# Recognition of a restriction endonuclease S subunit by a minibinder

The target is restriction endonuclease subunit S from Clostridiaceae, possibly a single domain of the full protein. Its partner is a minibinder of 67 residues.

Target sequence: MFGNIITNSYKWDTVKLKDICMLKSGGTPSRSKPEYFKGVIPWITTVALGKNLIDGNDAVEYITQDAVDNSATKLIPEGSLLFGMRVGVGKISVNSVPMCTNQDIMAITEIDTSKYNLIFLKKIIESYSEYFNNQKRGATIQGIKSETLKEIKIPIIETQLQTQFVEVVEQVDKLKFEMENSLE

Starting binder sequence: MIFVRLDDDYKLSVDDYTKPIKDVKYLGKNKYSLTIDGKKRVGFVFEVAGMVFFDTDDNFFILKKKQ

Computed backbone of the complex, before any changes:
Amino acid sequence: MFGNIITNSYKWDTVKLKDICMLKSGGTPSRSKPEYFKGVIPWITTVALGKNLIDGNDAVEYITQDAVDNSATKLIPEGSLLFGMRVGVGKISVNSVPMCTNQDIMAITEIDTSKYNLIFLKKIIESYSEYFNNQKRGATIQGIKSETLKEIKIPIIETQLQTQFVEVVEQVDKLKFEMENSLE
Amino acid sequence: MIFVRLDDDYKLSVDDYTKPIKDVKYLGKNKYSLTIDGKKRVGFVFEVAGMVFFDTDDNFFILKKKQ
């Protein structure tokens, strides 16, 4: 028993992503009805993804409730992870407001935030970027299968350590900015 | 800021997907240059909870010491 604890630096316990969330695909309202895109509901594409938090100002377009009711897009609650499945594979952000997404985005929602820091999850999923790119097939941009995303493994660590991880990532981001703007 | 001495005994490791690292060079201030999958990369290395991370402008990697 204690041998595993002492040697945890060599491996850690994991859980599959599918076992800690619900995945919901997006959609695009019909372009033949331009009134659908004259609303107030943020609707995003993968262009908005990458930074930690996104909100309504990151939306390319804004759709009506009728658009949502008559298309495959879904209103995703705030505090979800939005992941690029095709163009921009592996780009991911947390939505800080409810929003809809196009078909290239998978929403990772219903996450128990008492157990999982959303930025920790974002970074762990980003660490699979090389793996995701290796799973793509053919010369065309196809993307990854939802099964590929569902089966990734998330390290199980205490929430305080997840918070410490996020703090270090943020410190590294500041160092990257300072090094780029070095006044030496 | 935990200083991590990274060397060729580490590999890219996510789940069962692994790739060796090569040409590891410390550049100071927690910064490293190394090659993963034939591509040279530069970024910051840190450790949390026994996991080692390599944070570049383009990608975020988990590195694991070879057994």

The site on the target is mostly helical. One stretch presents a nonpolar face made of Phe165, Val168, Val169, Val172 and Leu175, bordered by Asp173 and Lys176. Another, from Lys123 to Asn134, mixes tyrosines with polar and charged groups, including Glu130. A loop near the target's N-terminus contributes Trp12. The binder meets these surfaces with its strands and their connecting loops.

All structures and binding outcomes described here come from computation rather than measurement. Each variant is made by editing the running best binder and is compared with it.

## The Trp12 loop and the nonpolar helix face

N59F + K64N is predicted to impair binding severely. Binder Lys64, on the last strand, lies against target Trp12, which the shorter asparagine hardly reaches. The new Phe59 rests on target Ser129, while binder Phe46 and Ala49 lose target Phe165 and Ile157, respectively. Lysine's long chain suits an indole ring, so its removal may matter, but either edit could be responsible.

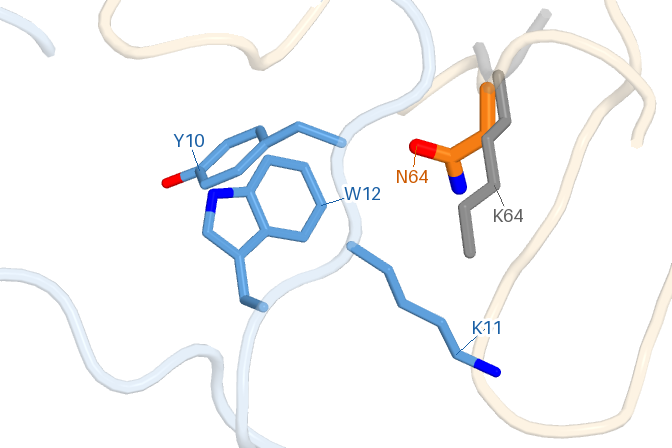
K64N beside target Tyr10, Lys11 and Trp12, with the old side chain gray, the new one orange and target residues blue. Here and below, any dashes link polar atoms that lie close in one sampled model; the discussion ignores those that don't recur across predictions.

Y17T + D55L is predicted to be strongly deleterious, and no reliable model of the complex emerges. In the starting design, binder Tyr17 lies across target Glu130 and Tyr131 and hydrogen-bonds to Asn134, while binder Asp55 forms a salt bridge with target Lys176. Threonine lacks the ring's reach and leucine lacks the charge, so both interactions are probably forfeited.

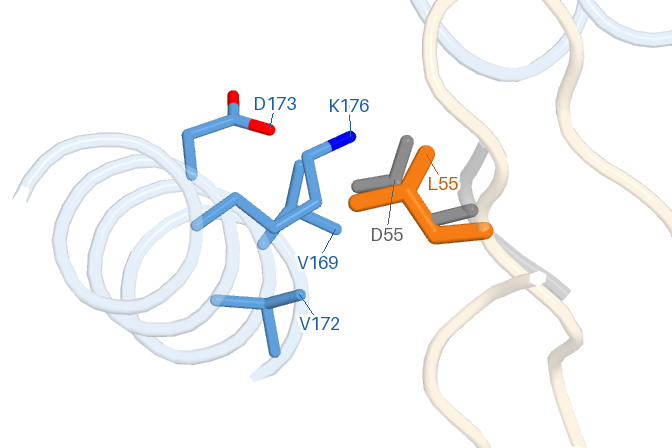
D55L with target Val169, Val172, Asp173 and Lys176.

The V14I + F44H variant is predicted to bind more weakly. Binder Phe44 covers target Val172, Leu175 and Lys176, whereas the smaller, more polar histidine gives up Lys176. On the binder's first strand, Ile14 keeps target Tyr128 but trades Tyr131 for Ser127. Poorer nonpolar coverage at either place could account for the decline.

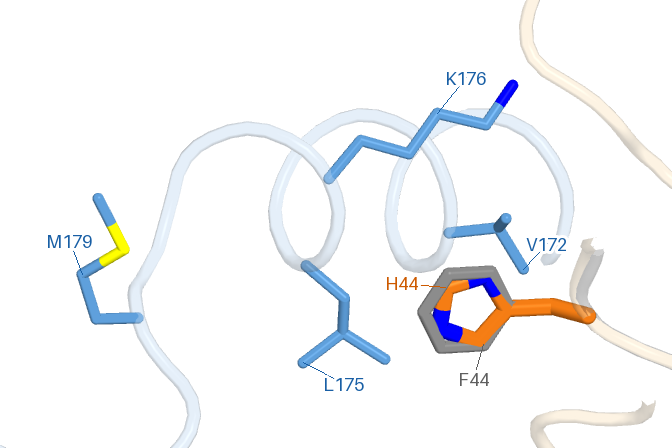
F44H against target Val172, Leu175, Lys176 and Met179.

R41Y + F44Y is predicted to be neutral, and the starting design remains the running best. Binder Tyr44 preserves the contacts of phenylalanine, suggesting that this patch suits a six-membered aromatic ring. On the same strand, Tyr41 only grazes target Glu130, with which arginine forms a salt bridge. That bridge is either dispensable or offset by gains such as binder Met1 reaching target Val172.

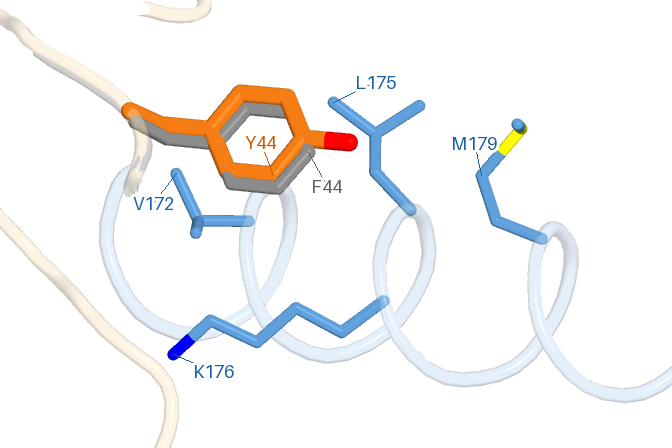
F44Y against target Val172, Leu175, Lys176 and Met179.

F44E + F60I is predicted to weaken binding greatly, leaving the binder without a dependable placement. Glutamate would bring a charge to the largely nonpolar patch under binder Phe44. Isoleucine removes the ring with which binder Phe60 spans target Lys123, Phe165 and Val169. Both are plausible costs, and their shares cannot be separated.

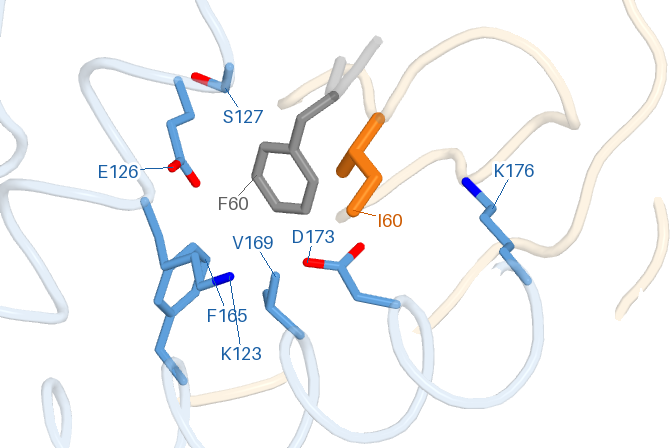
F60I among target residues including Lys123, Ser127, Phe165 and Val169.

With T56E + K64V, the binder is predicted to bind far more weakly, and its bound position is uncertain. Binder Thr56, in a loop, makes a backbone hydrogen bond with target Lys176, which a new side chain need not break. Valine may be too short to replace binder Lys64 against target Trp12, although there is no trustworthy structure to confirm this.

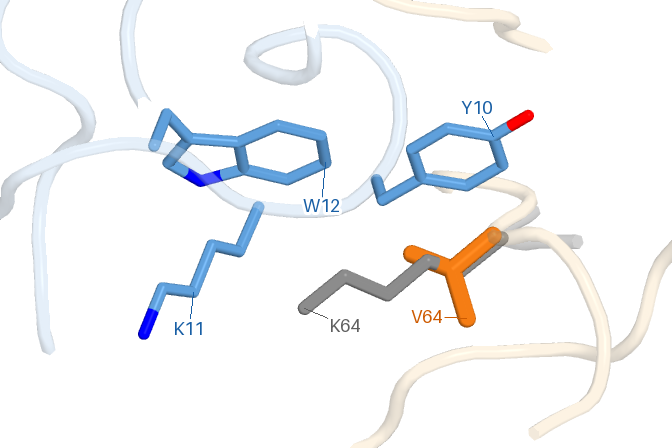
K64V near target Tyr10, Lys11 and Trp12, with the variant superimposed on the earlier design's pose.

D57E + F60M is predicted to impair binding. Lengthening binder loop residue 57 brings its negative charge close to target Glu180. Binder Met60 retains target Lys123 and Phe165 and gains a main-chain hydrogen bond with Ser127, but loses Val169. Repulsion, reduced packing or both may outweigh the gains, which include a salt bridge from binder Asp55 to target Lys123.

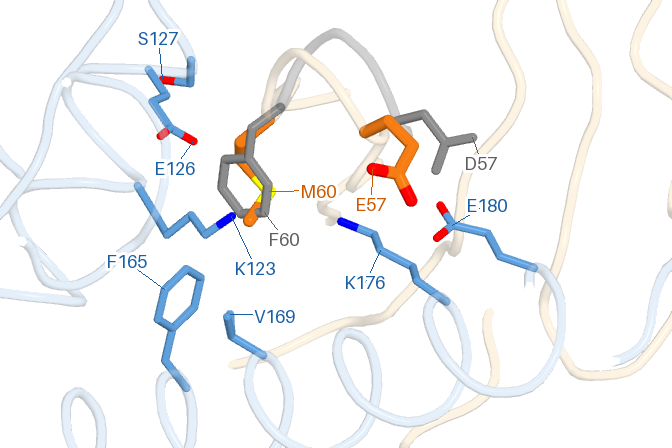
D57E + F60M with target residues including Lys123, Ser127, Phe165, Val169 and Glu180.

## The binder's first and last strands and their surroundings

Y10F + T18S + D23N is predicted to improve binding, and all three edits pass into the running best. None of the original residues touches the target steadily, and afterward only binder Phe10 brushes it, at the target's own Tyr10. Elsewhere, binder Met1 settles on target Val172 and binder Asn59 hydrogen-bonds to target Ser129. The neutral R41Y + F44Y variant gains these same contacts, so they do not readily explain the benefit.

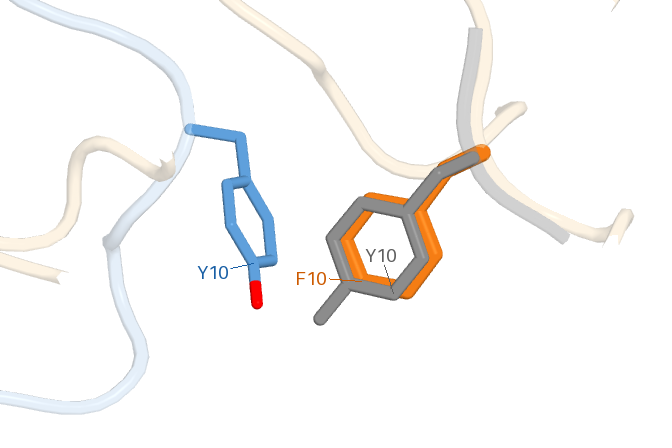
The binder's Y10F edit beside the target's Tyr10.

V48I + D55L + K64R is predicted to be highly deleterious, with no well-defined complex. Binder Val48 fits against target Gln164 and Phe165, where isoleucine might be crowded, and arginine alters the group facing target Trp12. Leucine again removes the charge that pairs with target Lys176. Both D55L variants fare badly, which points to that salt bridge without isolating it.

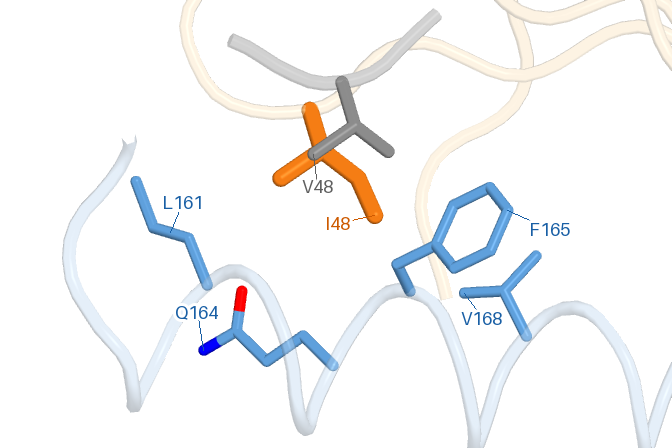
V48I with target Leu161, Gln164, Phe165 and Val168.

D15N + K31G + K65R is predicted to leave binding about the same and is not retained. In a binder loop, Asn15 lets go of target Lys153 but stays on Tyr128 and hydrogen-bonds to it. Binder Gly31 loses target Met179, and binder Arg65 exchanges packing on target Tyr10 for glancing contacts with Ile5 through Asn8. None of the surrendered contacts appears essential.

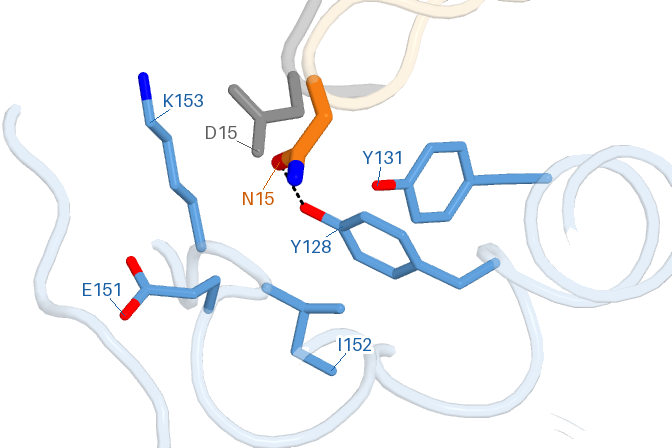
D15N with target Tyr128, Tyr131, Glu151, Ile152 and Lys153.

The K64E + K65S variant is predicted to bind much more weakly. The binder's two lysines rest on target Trp12 and Tyr10, respectively, whereas their replacements lie by target Ser9. Binder Phe46 also leaves target Phe165, and binder Ala49 and Met51 leave target Ile157. Shorter side chains without positive charge may suit this aromatic loop poorly, with effects that spread into the nonpolar center.

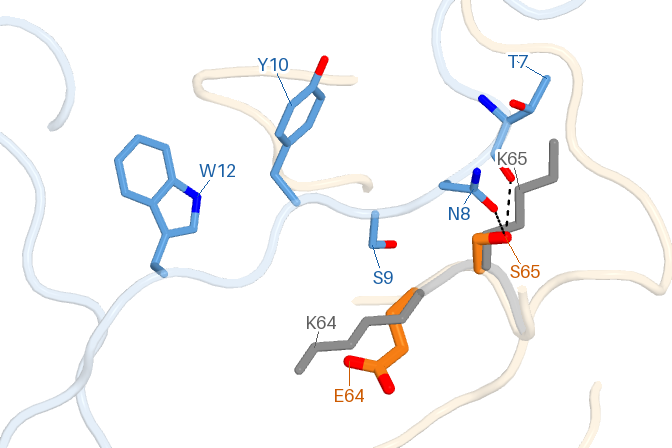
K64E + K65S beside target Thr7, Asn8, Ser9, Tyr10 and Trp12.

F10L + V14A + K64R is predicted to be deleterious. Binder Arg64 still lies on target Trp12, and binder Leu10 finds target Ile6. Alanine, however, loses the hold of binder Val14 on target Ser127 and Tyr128, while binder Leu12 and Asp15 lose packing on target Glu130 and Tyr128, respectively. A loosened first strand is a reasonable inference.

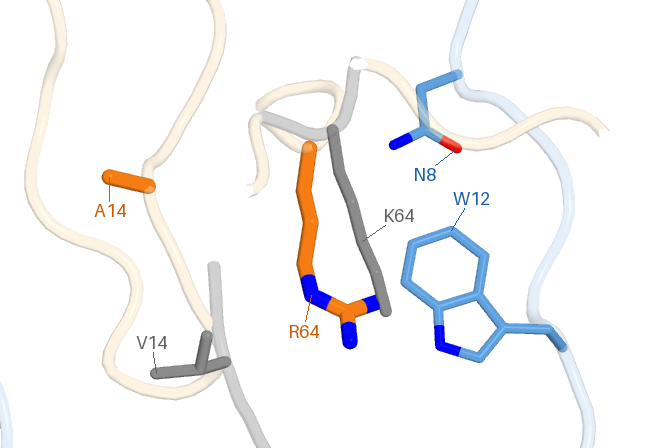
V14A + K64R with target Asn8 and Trp12, the old binder superimposed on the new pose.

## The chain ends and the rim of the interface

M1L + N59K is predicted to be beneficial and becomes the running best. At the binder's N-terminus, leucine keeps target Val172 and contacts Gln171 in place of Val168. Binder loop residue 59 exchanges a hydrogen bond to target Ser129 for a salt bridge with Glu130. A positive charge seems well placed there, since binder Asp37 also lies near that glutamate, but either edit may supply the gain.

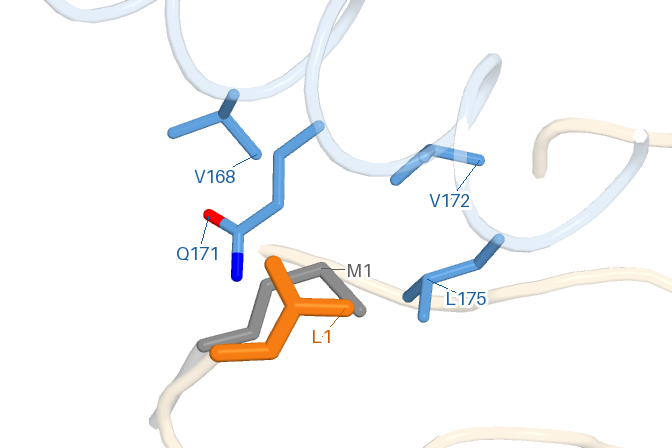
M1L against target Val168, Gln171, Val172 and Leu175.

For V4T + E47Q, the prediction is weaker binding. Binder Val4 only skims target Asn4, threonine makes no lasting contact, and binder position 47 has none before or after. Binder Val48 does slip from target Gln164, but the contacts otherwise offer little explanation.

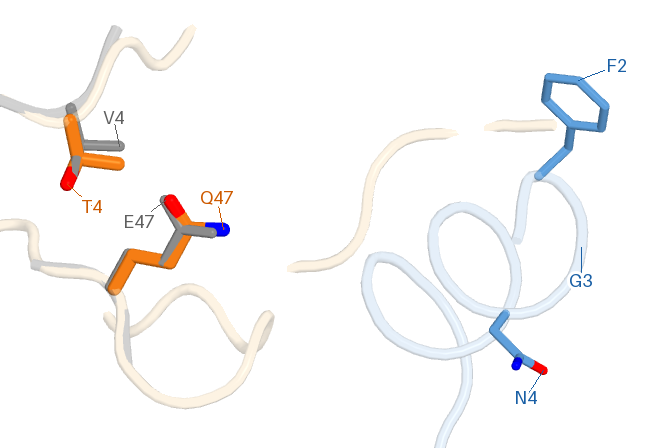
V4T + E47Q with target Phe2, Gly3 and Asn4.

R5A + K65L is predicted to impair binding sharply. Binder Arg5 has just a marginal contact with target Asn4, which alanine lacks. At binder position 65, neither the running best's lysine nor the new leucine engages the target steadily. Binder Val48 again parts from target Gln164, but these small changes do not explain so large an effect.

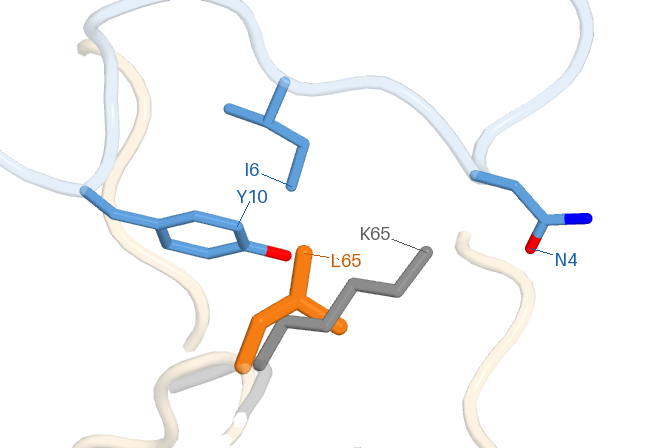
K65L near target Asn4, Ile6 and Tyr10.

The L1V + Q67N variant is predicted to bind far more weakly. Binder Leu1 sits on target Gln171 and Val172, whereas valine scarcely reaches Val168. Binder residue 67 has no steady partner in either form. Binder Asp15 also loses its hydrogen bond to the backbone of target Lys153, and binder Val48 loses target Gln164. Position 1 may need the reach that methionine and leucine share.

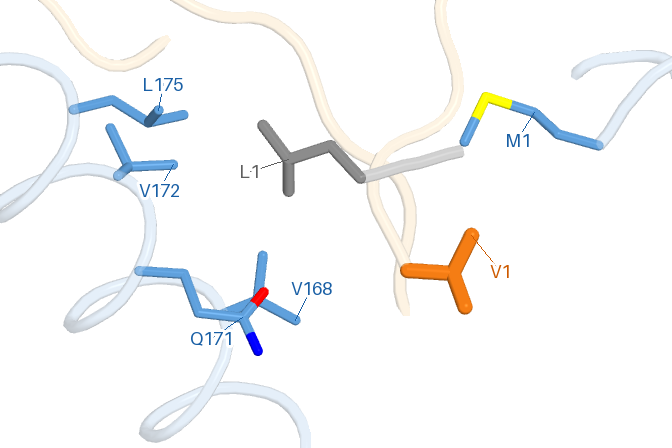
L1V with the target's Met1, Val168, Gln171, Val172 and Leu175.

With K31S + I62R, the binder is predicted to bind more tightly, and both edits join the running best. Binder Ser31 gives up target Met179, and binder Arg62 only brushes target Ser127 and Pro155, whereas isoleucine rests on Ser127. The gains lie elsewhere: binder Ala49 meets target Trp12 through packing and a backbone hydrogen bond, and binder Val48 reaches target Val168. The benefit may therefore be indirect, although similar gains do not rescue K64E + K65S.

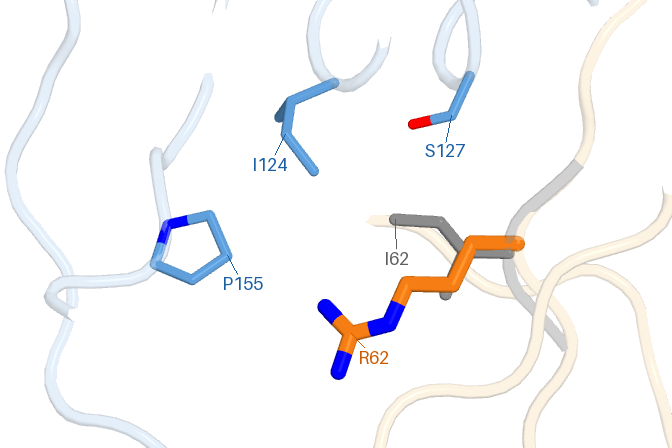
I62R beside target Ile124, Ser127 and Pro155.

D15E + D37Y + E47F is predicted to impair binding. Binder Tyr37 replaces a like-charge encounter with packing on target Glu130, and binder Phe47 gains packing on target Ile6 and Ser9. Binder Glu15, however, loses target Tyr128 and the hydrogen bond to the Lys153 backbone. Packing also lapses between binder Phe46 and target Phe165, and between binder Ala49 and target Trp12. The new rim contacts apparently fail to repay these losses.

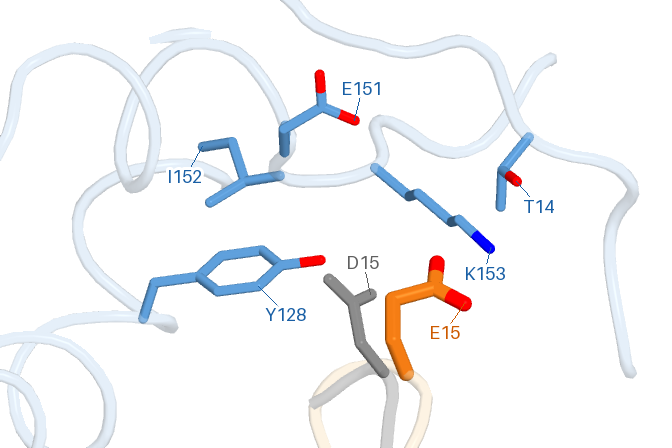
D15E with target Thr14, Tyr128, Glu151, Ile152 and Lys153.

## The interface as a whole

The best design overall carries M1L + Y10F + T18S + D23N + K31S + N59K + I62R. It is predicted to bind far more tightly than the starting design, and its interface is modelled with confidence.

Final binder sequence: LIFVRLDDDFKLSVDDYSKPIKNVKYLGKNSYSLTIDGKKRVGFVFEVAGMVFFDTDDKFFRLKKKQ

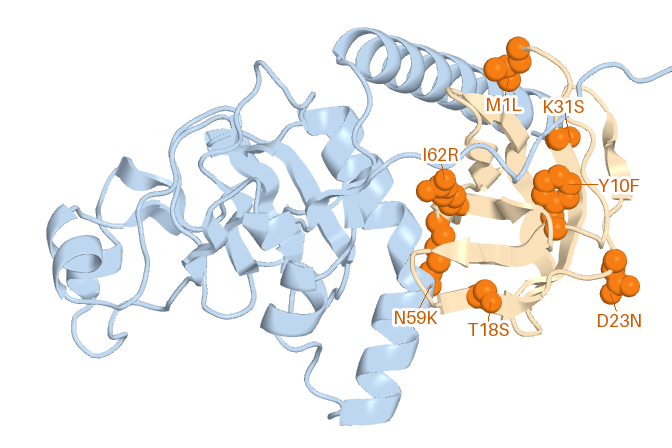
The final complex, with the target pale blue, the binder pale orange and side chains that differ from the start as orange spheres.

The predictions favor a broad nonpolar surface over the target's helix from Phe165 to Leu175. Binder Phe44, Phe46, Val48, Phe53 and Phe60 supply it, with Leu1 at the edge and Ala49 and Met51 extending it to target Trp12. Binder position 44 appears to accept phenylalanine or tyrosine, position 60 fares best as phenylalanine, and position 1 seems to need a nonpolar chain longer than valine.

Around this center, the favored binder pairs Asp55 with target Lys176 and Lys59 with target Glu130. Its Val14 and Tyr17 cover target Tyr128 and Tyr131, and a short polar side chain at binder position 15, aspartate or asparagine, hydrogen-bonds to target Tyr128. Since every variant combines edits, these individual preferences remain inferences, and positions with little direct contact can matter too.

The predictions argue against histidine or glutamate at binder position 44, shrinking positions 14 and 17, and removing the charge at 55. Binder Lys64 is also best kept: every variant replacing it fares worse, even though it has no steady contact in the final model. Finally, they disfavor edits that pull binder Phe46 off target Phe165, whatever new contacts appear at the rim.